Mutations in a minibinder against a Paenibacillus AraC effector-binding domain-containing protein

The target is an AraC effector-binding domain-containing protein from Paenibacillus.

Target sequence: MTITTEIVNFHKLNVLGIPCKGLTNMSDKVGNAVKELMEYTKDIKTWNGKPWFGVFQPCPEEVENEELMYFVCIETEGAIEQGNYPKELQQITIPEQRYLVIHKGKDDSIKDVYGGLHNFLKERNVSQNSASHCYILEFAVDESWESVQVYVPIT

Starting binder sequence: RRRRRRRRRRRRLNKEEVEEVAKEIDEDLDELEEEKKEAAKNGDEDKRIELTWEMRGLVYEMLQELMNQ

Predicted complex (target, then binder):
């Protein structure tokens, strides 16, 4: 296994995303979210850097009935006031915090990234931070999304 | 028994193929959710957590496919 990890203190993020809640017909939800976000980003001038889509999942829930929440997102330069973006989007500010970063290369499987998480945490002697403001971040390395950096918040 | 669908990495999928793969992932998510409920019912916490992460991985794969059309 050649998946690599590192520990970083990562800066505050301002994120604008479209929530996809629950597992029923998730492909329709994610597909619609991608379309809406792409349409919205055509007109955003304040974003001016290279567009990138942050994909955020809430930290794992301990409750059996908790629905999965997934966001299809962009990073914004600052927090945007509610009246300045479409109602379908949510603005989230994620605090500066520590992460275990897992580097999934092109030839690695995301299954091995998430399936190996317990061992990656143990090897670094850290624990996942499951507080409500903690999100798992999935940053695509490029447009193909074949490589990704997965940020898992740690304590 | 649930089967893991094999990934095609060598060619770009067209729009219809991407949509079909995404729907197959929906079916896998439904199956994993049922396995997760059963693990929770049986008190198998390690399995419940493993399945939760597997489901997150499938959502990532779905996004990857939908972004590459």
């Amino acid at each position: 296994m050649t998946i690599t990890t590192e520990i970083v203190n990562f800066h505050k993020l301002n994120v604008l995303g479209i929530p996809c809640k629950g597992l029923t017909n998730m492909s329709d939800k994610v597909g619609n979210a991608v379309k809406e976000l792409m349409e919205y980003t055509k007109d955003i001038k304040t974003w001016n850097g290279k567009p990138w889509f942050g994909v955020f999942q809430p930290c794992p829930e301990e409750v059996e009935n908790e629905e999965l929440m997934y966001f299809v997102c962009i990073e914004t330069e600052g927090a945007i006031e509610q009246g300045n973006y479409p109602k379908e989007l949510q603005q989230i500010t994620i605090p500066e915090q520590r992460y275990l970063v897992i580097h999934k290369g092109k030839d690695d499987s995301i299954k091995d990234v998430y399936g190996g998480l317990h061992n990656f945490l143990k090897e670094r002697n850290v624990s996942q931070n499951s507080a409500s403001h903690c999100y798992i971040l999935e940053f695509a390395v490029d447009e193909s999304w074949e490589s990704v950096q997965v940020y898992v918040p740690i304590t | 028994r649930r089967r893991r669908r094999r990934r095609r990495r060598r060619r770009r999928l067209n729009k219809e193929e991407v949509e079909e793969v995404a729907k197959e992932i929906d079916e896998d998510l439904d199956e994993l959710e049922e396995e997760k409920k059963e693990a929770a019912k049986n008190g198998d916490e390690d399995k419940r957590i493993e399945l939760t992460w597997e489901m997150r991985g499938l959502v990532y794969e779905m996004l990857q496919e939908l972004m590459n059309q």

All structures and binding changes below are predictions of a computational model, and none has been measured.

Mutant 1. The combination of Arg56Ser, Met62Phe and Met67Leu is expected to weaken binding greatly relative to the starting design, which remains the baseline. All three positions lie in the binder's second helix. Arg56 rests against target Leu68, Tyr114 and Ile136, Met62 against target Met26, Ser27 and Val30, and Met67 against target Val34, Met38 and Trp145. The mutant cannot be placed reliably on the target. Serine may be too short to replace arginine, and the stiffer replacements may fit less well than the flexible methionines, but these effects cannot be separated.

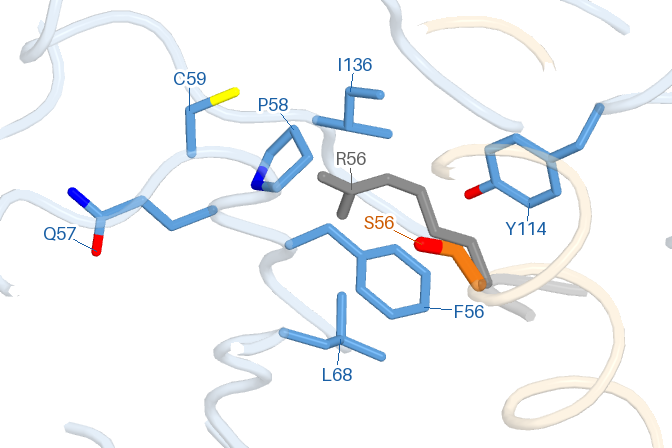
Arg56Ser near target Leu68, Tyr114 and Ile136, with the old side chain in gray, the new one in orange and target residues in blue. In every panel, a dashed line is a polar contact in that particular model; the text follows the consensus of the predictions, so the two can differ.

Mutant 2. Should Leu29Gln, Leu63Val and Leu66Trp be adopted, the target is predicted to be held much more weakly. In the baseline, Leu29 of the first helix meets target Leu23 and Met26. In the second helix, Leu63 meets target Val30, Tyr70 and Trp145, and Leu66 also touches Val30. No dependable bound structure emerges for the mutant. It makes one hydrophobic contact polar, shortens another and enlarges the last, and any of these changes could be responsible.

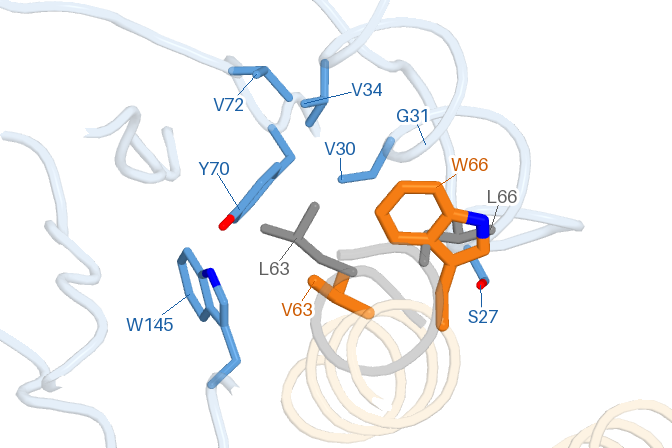
Leu63Val and Leu66Trp with target Val30, Val34, Tyr70 and Trp145.

Mutant 3. Against the target, the variant with Arg56Val and Gly57Tyr is computed to perform far worse than the baseline. Its binding mode is unresolved. Valine has much less reach than the arginine that extends to target Leu68, Tyr114 and Ile136. Binder Gly57 only grazes target Ile110 and Tyr114, and a tyrosine ring may need more room than is available there.

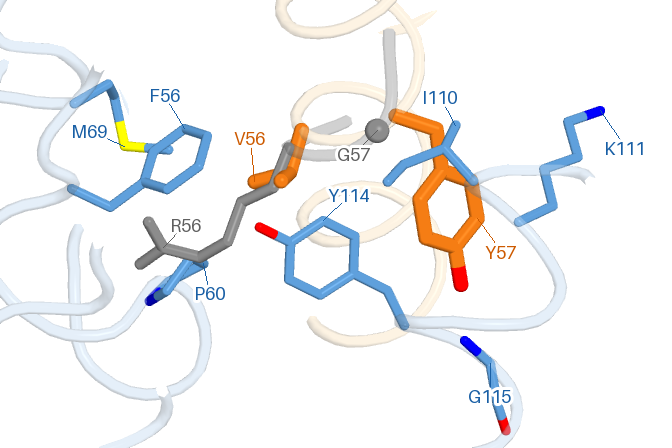
Arg56Val and Gly57Tyr with target Phe56, Ile110, Lys111 and Tyr114.

Mutant 4. Together, Trp53Tyr, Met62Lys and Leu63Tyr are expected to weaken binding sharply. Binder Trp53, in the second helix, lies against target Tyr114, Leu117, Gln128 and Ile136, while Met62 and Leu63 both contact target Val30. The model finds no convincing placement for the mutant. A charge at position 62 and a large ring at 63 could each disturb the largely nonpolar surface around Val30, and the effect of Trp53Tyr itself is unknown.

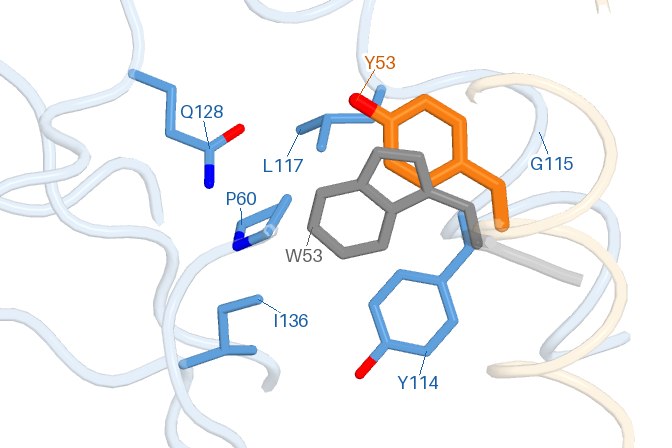
Trp53Tyr, overlaid on the baseline's pose, with target Tyr114, Leu117, Gln128 and Ile136.

Mutant 5. With Met62Gln alone, the target is predicted to be held far more weakly. The glutamine still touches target Met26 and Ser27 and forms a hydrogen bond to the Ser27 backbone, but the contact with target Val30 disappears. Binder Tyr60 also gains a contact with target Lys104. Glutamine and methionine are similar in length, so the result suggests that nonpolar packing on Val30 is worth more here than an added hydrogen bond. The phenylalanine and lysine tried at this position may likewise have failed to reproduce methionine's fit.

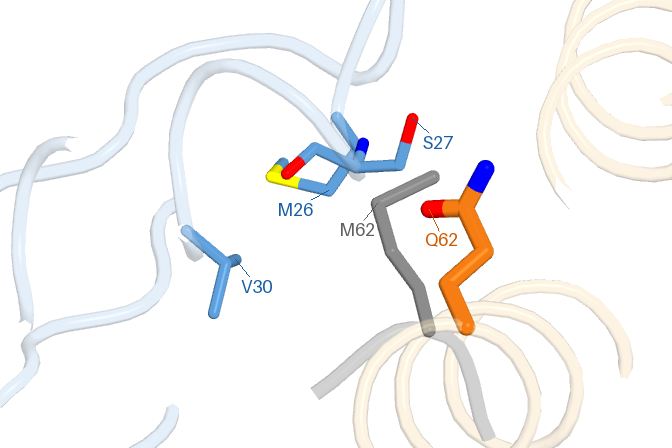
Met62Gln with target Met26, Ser27 and Val30.

Mutant 6. The variant carrying Arg4Glu, Val59Ser and Leu66Tyr performs worse than the baseline in the prediction. The binder adopts a different pose. In the second helix, position 59 exchanges its contact with target Tyr70 for one with Tyr114, and position 66 leaves target Val30 without finding a stable partner. Position 4, in the arginine-rich N-terminal tail, has no lasting contact before or after. The loss of aliphatic packing at 59 and 66 is therefore the likelier cause.

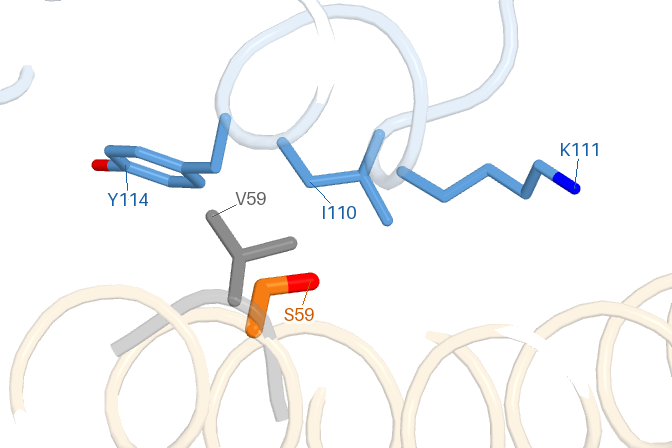
Val59Ser, with the old binder overlaid on the new pose, near target Ile110, Lys111 and Tyr114.

Mutant 7. Asp26Ala, Glu33Arg and Glu61Phe are jointly expected to weaken binding severely. Asp26, in the binder's first helix, sits against target Asn25 and Ser27 and hydrogen-bonds to the Ser27 side chain and the backbone of Met26 and Ser27. Binder Glu33 touches target Leu23, and binder Glu61 touches target Ile110. The mutant has no trustworthy pose. Alanine cannot make the aspartate's side-chain hydrogen bonds, which is a plausible cause, although two other acidic residues are removed at the same time.

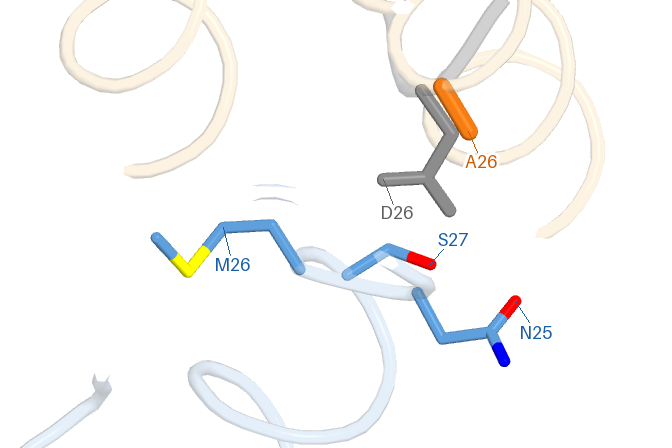
Asp26Ala, overlaid on the baseline's pose, with target Asn25, Met26 and Ser27.

Mutant 8. Should Trp53Asn be adopted, the model predicts that the target will be held more tightly, and this mutant becomes the baseline. Tryptophan spans target Tyr114, Leu117, Gln128 and Ile136, whereas asparagine retains only Tyr114. The contacts do not explain the gain. The bulky ring may have hindered the seating of the second helix, but the firmer conclusion is that the model does not require its broad packing.

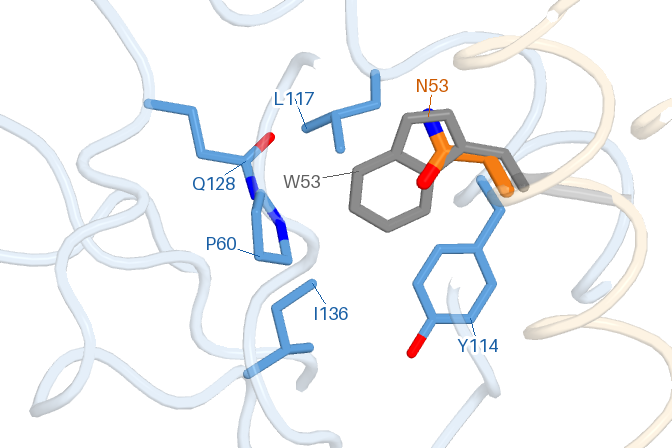
Trp53Asn with target Tyr114, Leu117, Gln128 and Ile136.

Mutant 9. Against the target, the Asp26Phe, Arg48Met and Gly57Ala variant is predicted to perform much worse than the new baseline. Its position on the target is uncertain. Phenylalanine cannot supply the hydrogen bonds of Asp26 to target Met26 and Ser27, and methionine cannot form the salt bridge that Arg48, in the second helix, makes with target Glu66. Gly57Ala adds only a methyl group near target Ile110 and Tyr114. The lost polar interactions are the more obvious suspects, though no mutation is isolated.

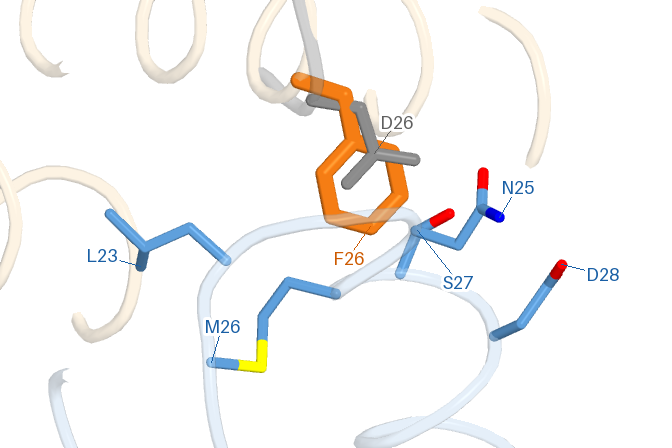
Asp26Phe, overlaid on the baseline's pose, with target Asn25, Met26, Ser27 and Asp28.

Mutant 10. The pair Ala22Leu and Arg56Tyr is expected to improve binding, and both mutations are carried forward. In the first helix, leucine turns a marginal contact with target Ser27 into real packing. Tyr56 has the same target neighbors as the arginine it replaces: Phe56, Leu68, Tyr114 and Ile136. An uncharged ring plausibly suits this hydrophobic site while supplying the bulk that serine and valine lack. Elsewhere, binder Tyr60 gains target Lys104 and binder Leu66 gains target Gly31, while binder Lys23 loses its hydrogen bond to Ser27 and its salt bridge with Asp28. Either mutation could account for the gain.

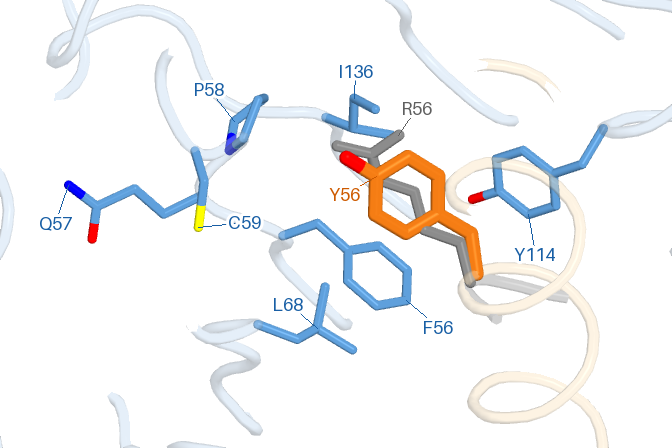
Arg56Tyr with target Phe56, Leu68, Tyr114 and Ile136.

Mutant 11. If Tyr60Trp, Met62Tyr and Met67Glu are adopted, the predicted hold on the target is far weaker. In the baseline, binder Tyr60 lies among target Lys104, Ile110, Glu138, Trp145 and Val148 and hydrogen-bonds to the Trp145 backbone. Met67 contacts target Val34, Lys45, Trp52 and Trp145, with a backbone hydrogen bond to Lys45. No reliable complex is obtained for the mutant. It removes the tyrosine hydroxyl, places a charge beside the target's tryptophans and replaces Met62, which already proved sensitive on its own.

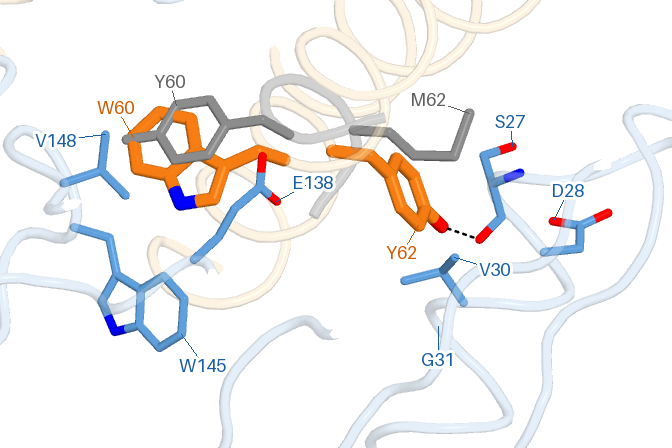
Tyr60Trp and Met62Tyr with target Ser27, Val30, Glu138, Trp145 and Val148.

Mutant 12. The variant with Asp30Glu, Gly57Ala and Leu63Val is computed to perform better than the baseline and replaces it. Ala57 packs against target Ile110, Lys111 and Tyr114, where glycine made only slight contact, and alanine also generally favors a helix. Val63 keeps target Tyr70 and Trp145 and trades Val30 for Trp52. Glu30, in the first helix, merely brushes target Leu23, Thr24 and Asn25. Binder Met55 gains target Leu68, while the contacts of Val59 with target Met26 and Tyr60 with target Glu138 are lost, as is the hydrogen bond from Gln64 to the Trp145 backbone.

A closer fit at 57 and 63 may explain the gain, but the credit cannot be divided. Gly57Ala and Leu63Val also occur in mutants 9 and 2, so those losses probably arise from the accompanying mutations or the earlier background.

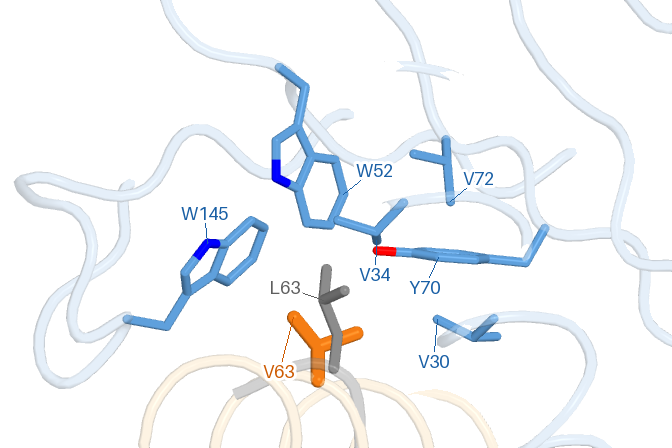
Leu63Val with target Val30, Trp52, Tyr70 and Trp145.

Mutant 13. Leu22Phe combined with Val63Ala is expected to weaken binding. Phe22 contacts target Ser27 just as leucine does, but Ala63 loses target Trp52 and Tyr70 and keeps only Trp145. Binder Met55 also loses target Leu68. Hydrogen bonds from Asn53 and Gln64 to the backbone of target Tyr114 and Trp145, respectively, and a restored contact between Tyr60 and target Glu138 do not compensate. Alanine probably underfills this aromatic pocket, although Phe22 may contribute.

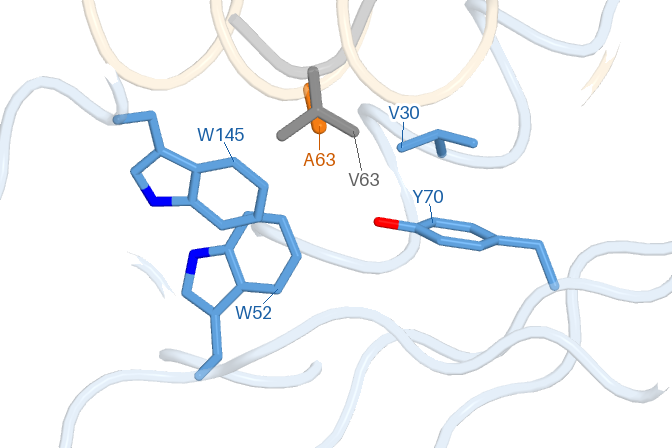
Val63Ala with target Val30, Trp52, Tyr70 and Trp145.

Mutant 14. Should Asn53Gln, Ala57Tyr and Val59Trp be adopted, the target is predicted to be held more weakly. Gln53 retains target Tyr114, while Tyr57 keeps target Ile110 and Lys111 but loses Tyr114. Trp59 adds target Leu23, Met26 and Leu68 to valine's contacts with Phe56 and Tyr70. However, binder Leu29 leaves target Met26, binder Glu61 leaves target Ile110, and binder Glu45 moves away from the like-charged target Glu61. The large rings may prop the binder away from the surface, which would also fit the result with Tyr57 in mutant 3.

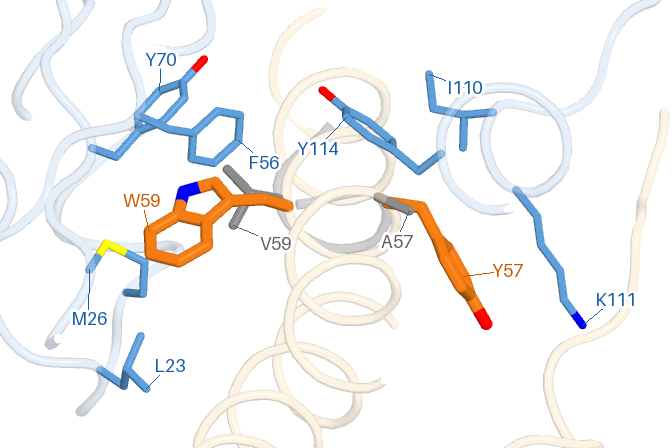
Val59Trp and Ala57Tyr with target Met26, Phe56, Tyr70, Ile110 and Tyr114.

Mutant 15. Against the target, the Arg6Ile variant is predicted to perform on par with the baseline, which is kept. Arg6, in the N-terminal tail, has only a glancing contact with target Lys111, and isoleucine has no persistent partner. This position appears to contribute little.

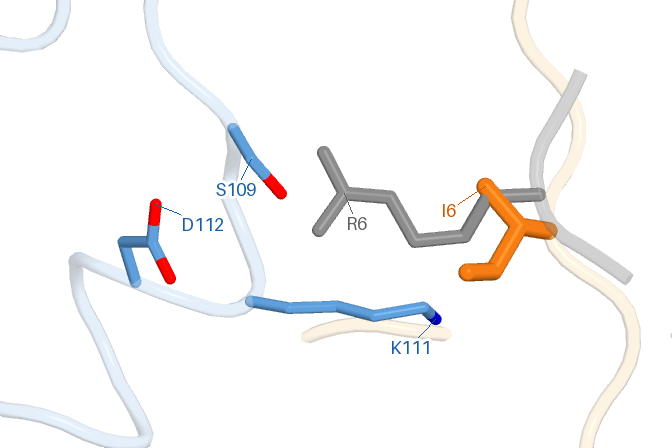
Arg6Ile near target Ser109, Lys111 and Asp112.

Mutant 16. Lys36Arg is expected to leave binding essentially as it is and is not adopted. In the first helix, lysine scarcely reaches target Glu66, whereas arginine hydrogen-bonds to its backbone. The close approach of binder Glu45 to target Glu61 also disappears. A hydrogen bond to a loop at the edge of the interface may gain little because water can satisfy the same groups.

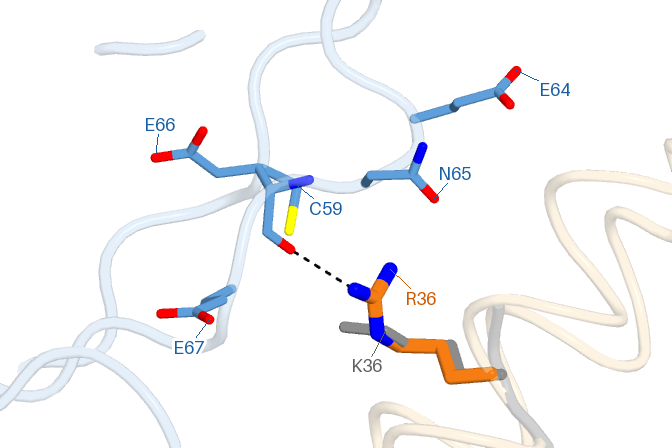
Lys36Arg with target Asn65, Glu66 and Glu67.

Mutant 17. With Arg8Glu and Glu45His, the model has the target held about equally tightly, and the baseline stands. The tail residue Arg8 loses a faint contact with target Asp107. Binder Glu45, in the second helix, sits against target Glu61, and histidine removes this like-charge pairing without forming a stable contact. The repulsion is apparently minor, unless the two mutations offset each other.

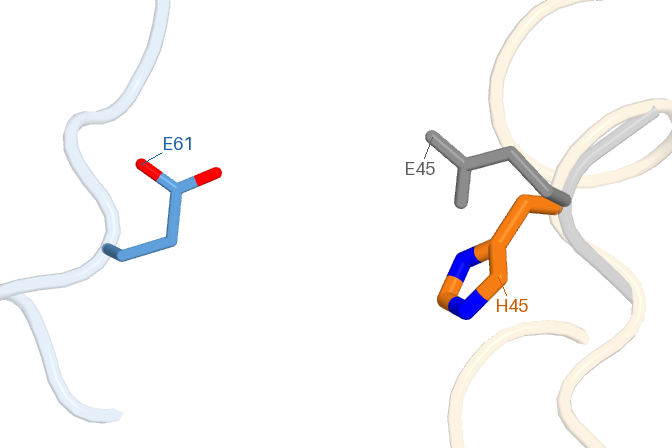
Glu45His near target Glu61.

Mutant 18. The Tyr60Arg variant is computed to perform worse than the baseline. Arginine keeps target Ile110, Trp145 and Val148 and forms a salt bridge with Glu138, but it loses Lys104 and the hydrogen bond to the Trp145 backbone. Binder Gln64 gains target Glu146, and binder Glu45 again separates from target Glu61. The salt bridge does not make up the difference, which suggests that the site favors tyrosine's ring together with its hydroxyl, a combination that tryptophan also lacks.

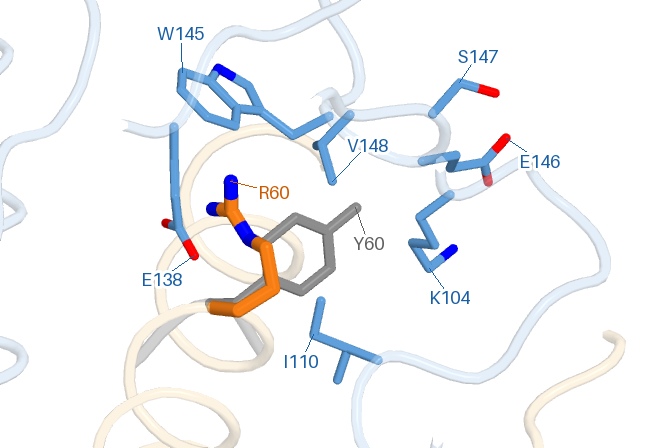
Tyr60Arg with target Lys104, Ile110, Glu138, Trp145 and Val148.

Mutant 19. Glu61Asp is expected to leave binding about the same and is not carried forward. Binder Glu61 rests on target Ile110, which the shorter aspartate only just reaches. With the charge preserved, this packing seems to matter little.

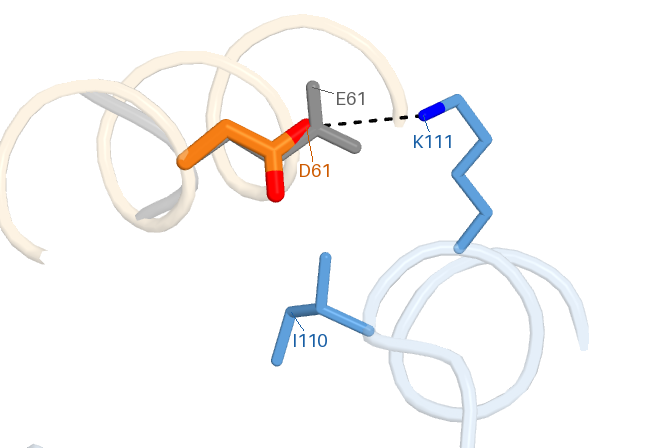
Glu61Asp with target Ile110 and Lys111.

The best design overall is mutant 12, which carries Ala22Leu, Asp30Glu, Trp53Asn, Arg56Tyr, Gly57Ala and Leu63Val. It is predicted to bind far better than the starting design, and its interface is modelled with confidence.

Final binder sequence: RRRRRRRRRRRRLNKEEVEEVLKEIDEDLEELEEEKKEAAKNGDEDKRIELTNEMYALVYEMVQELMNQ

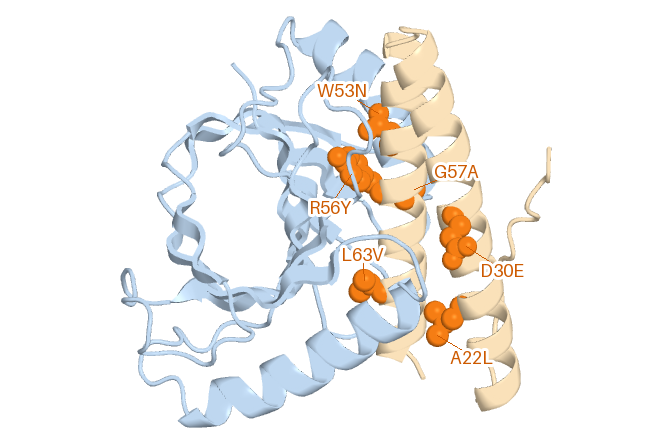
The final complex, with the target in pale blue, the binder in pale orange and the side chains that differ from the start as orange spheres.

The predictions favor a binder whose second helix carries most of the interface with closely sized side chains. The clearest evidence, from single mutations, supports Met62 against target Met26, Ser27 and Val30, Tyr60 against target Ile110, Trp145 and Val148 with its backbone hydrogen bond, and asparagine over tryptophan at position 53. Combined mutations point to tyrosine at 56 for the site formed by target Phe56, Leu68, Tyr114 and Ile136, alanine at 57, and valines at 59 and 63 beside target Tyr70. They also support keeping Leu66 near target Val30 and Met67 near target Trp52 and Trp145. On the first helix, the favored design has Leu22 against target Ser27 and retains Asp26 for its hydrogen bonds to that residue.

The predictions disfavor polar replacements for Met62, large rings at 57, 59, 63 and 66, and very small residues at 56 and 63, although most of these are tested only in combination. Giving up a well-fitting side chain for a new hydrogen bond or salt bridge lowers predicted binding at both 60 and 62. The changes tried at tail positions 6 and 8, at 36 and 45, and from glutamate to aspartate at 61 make little predicted difference.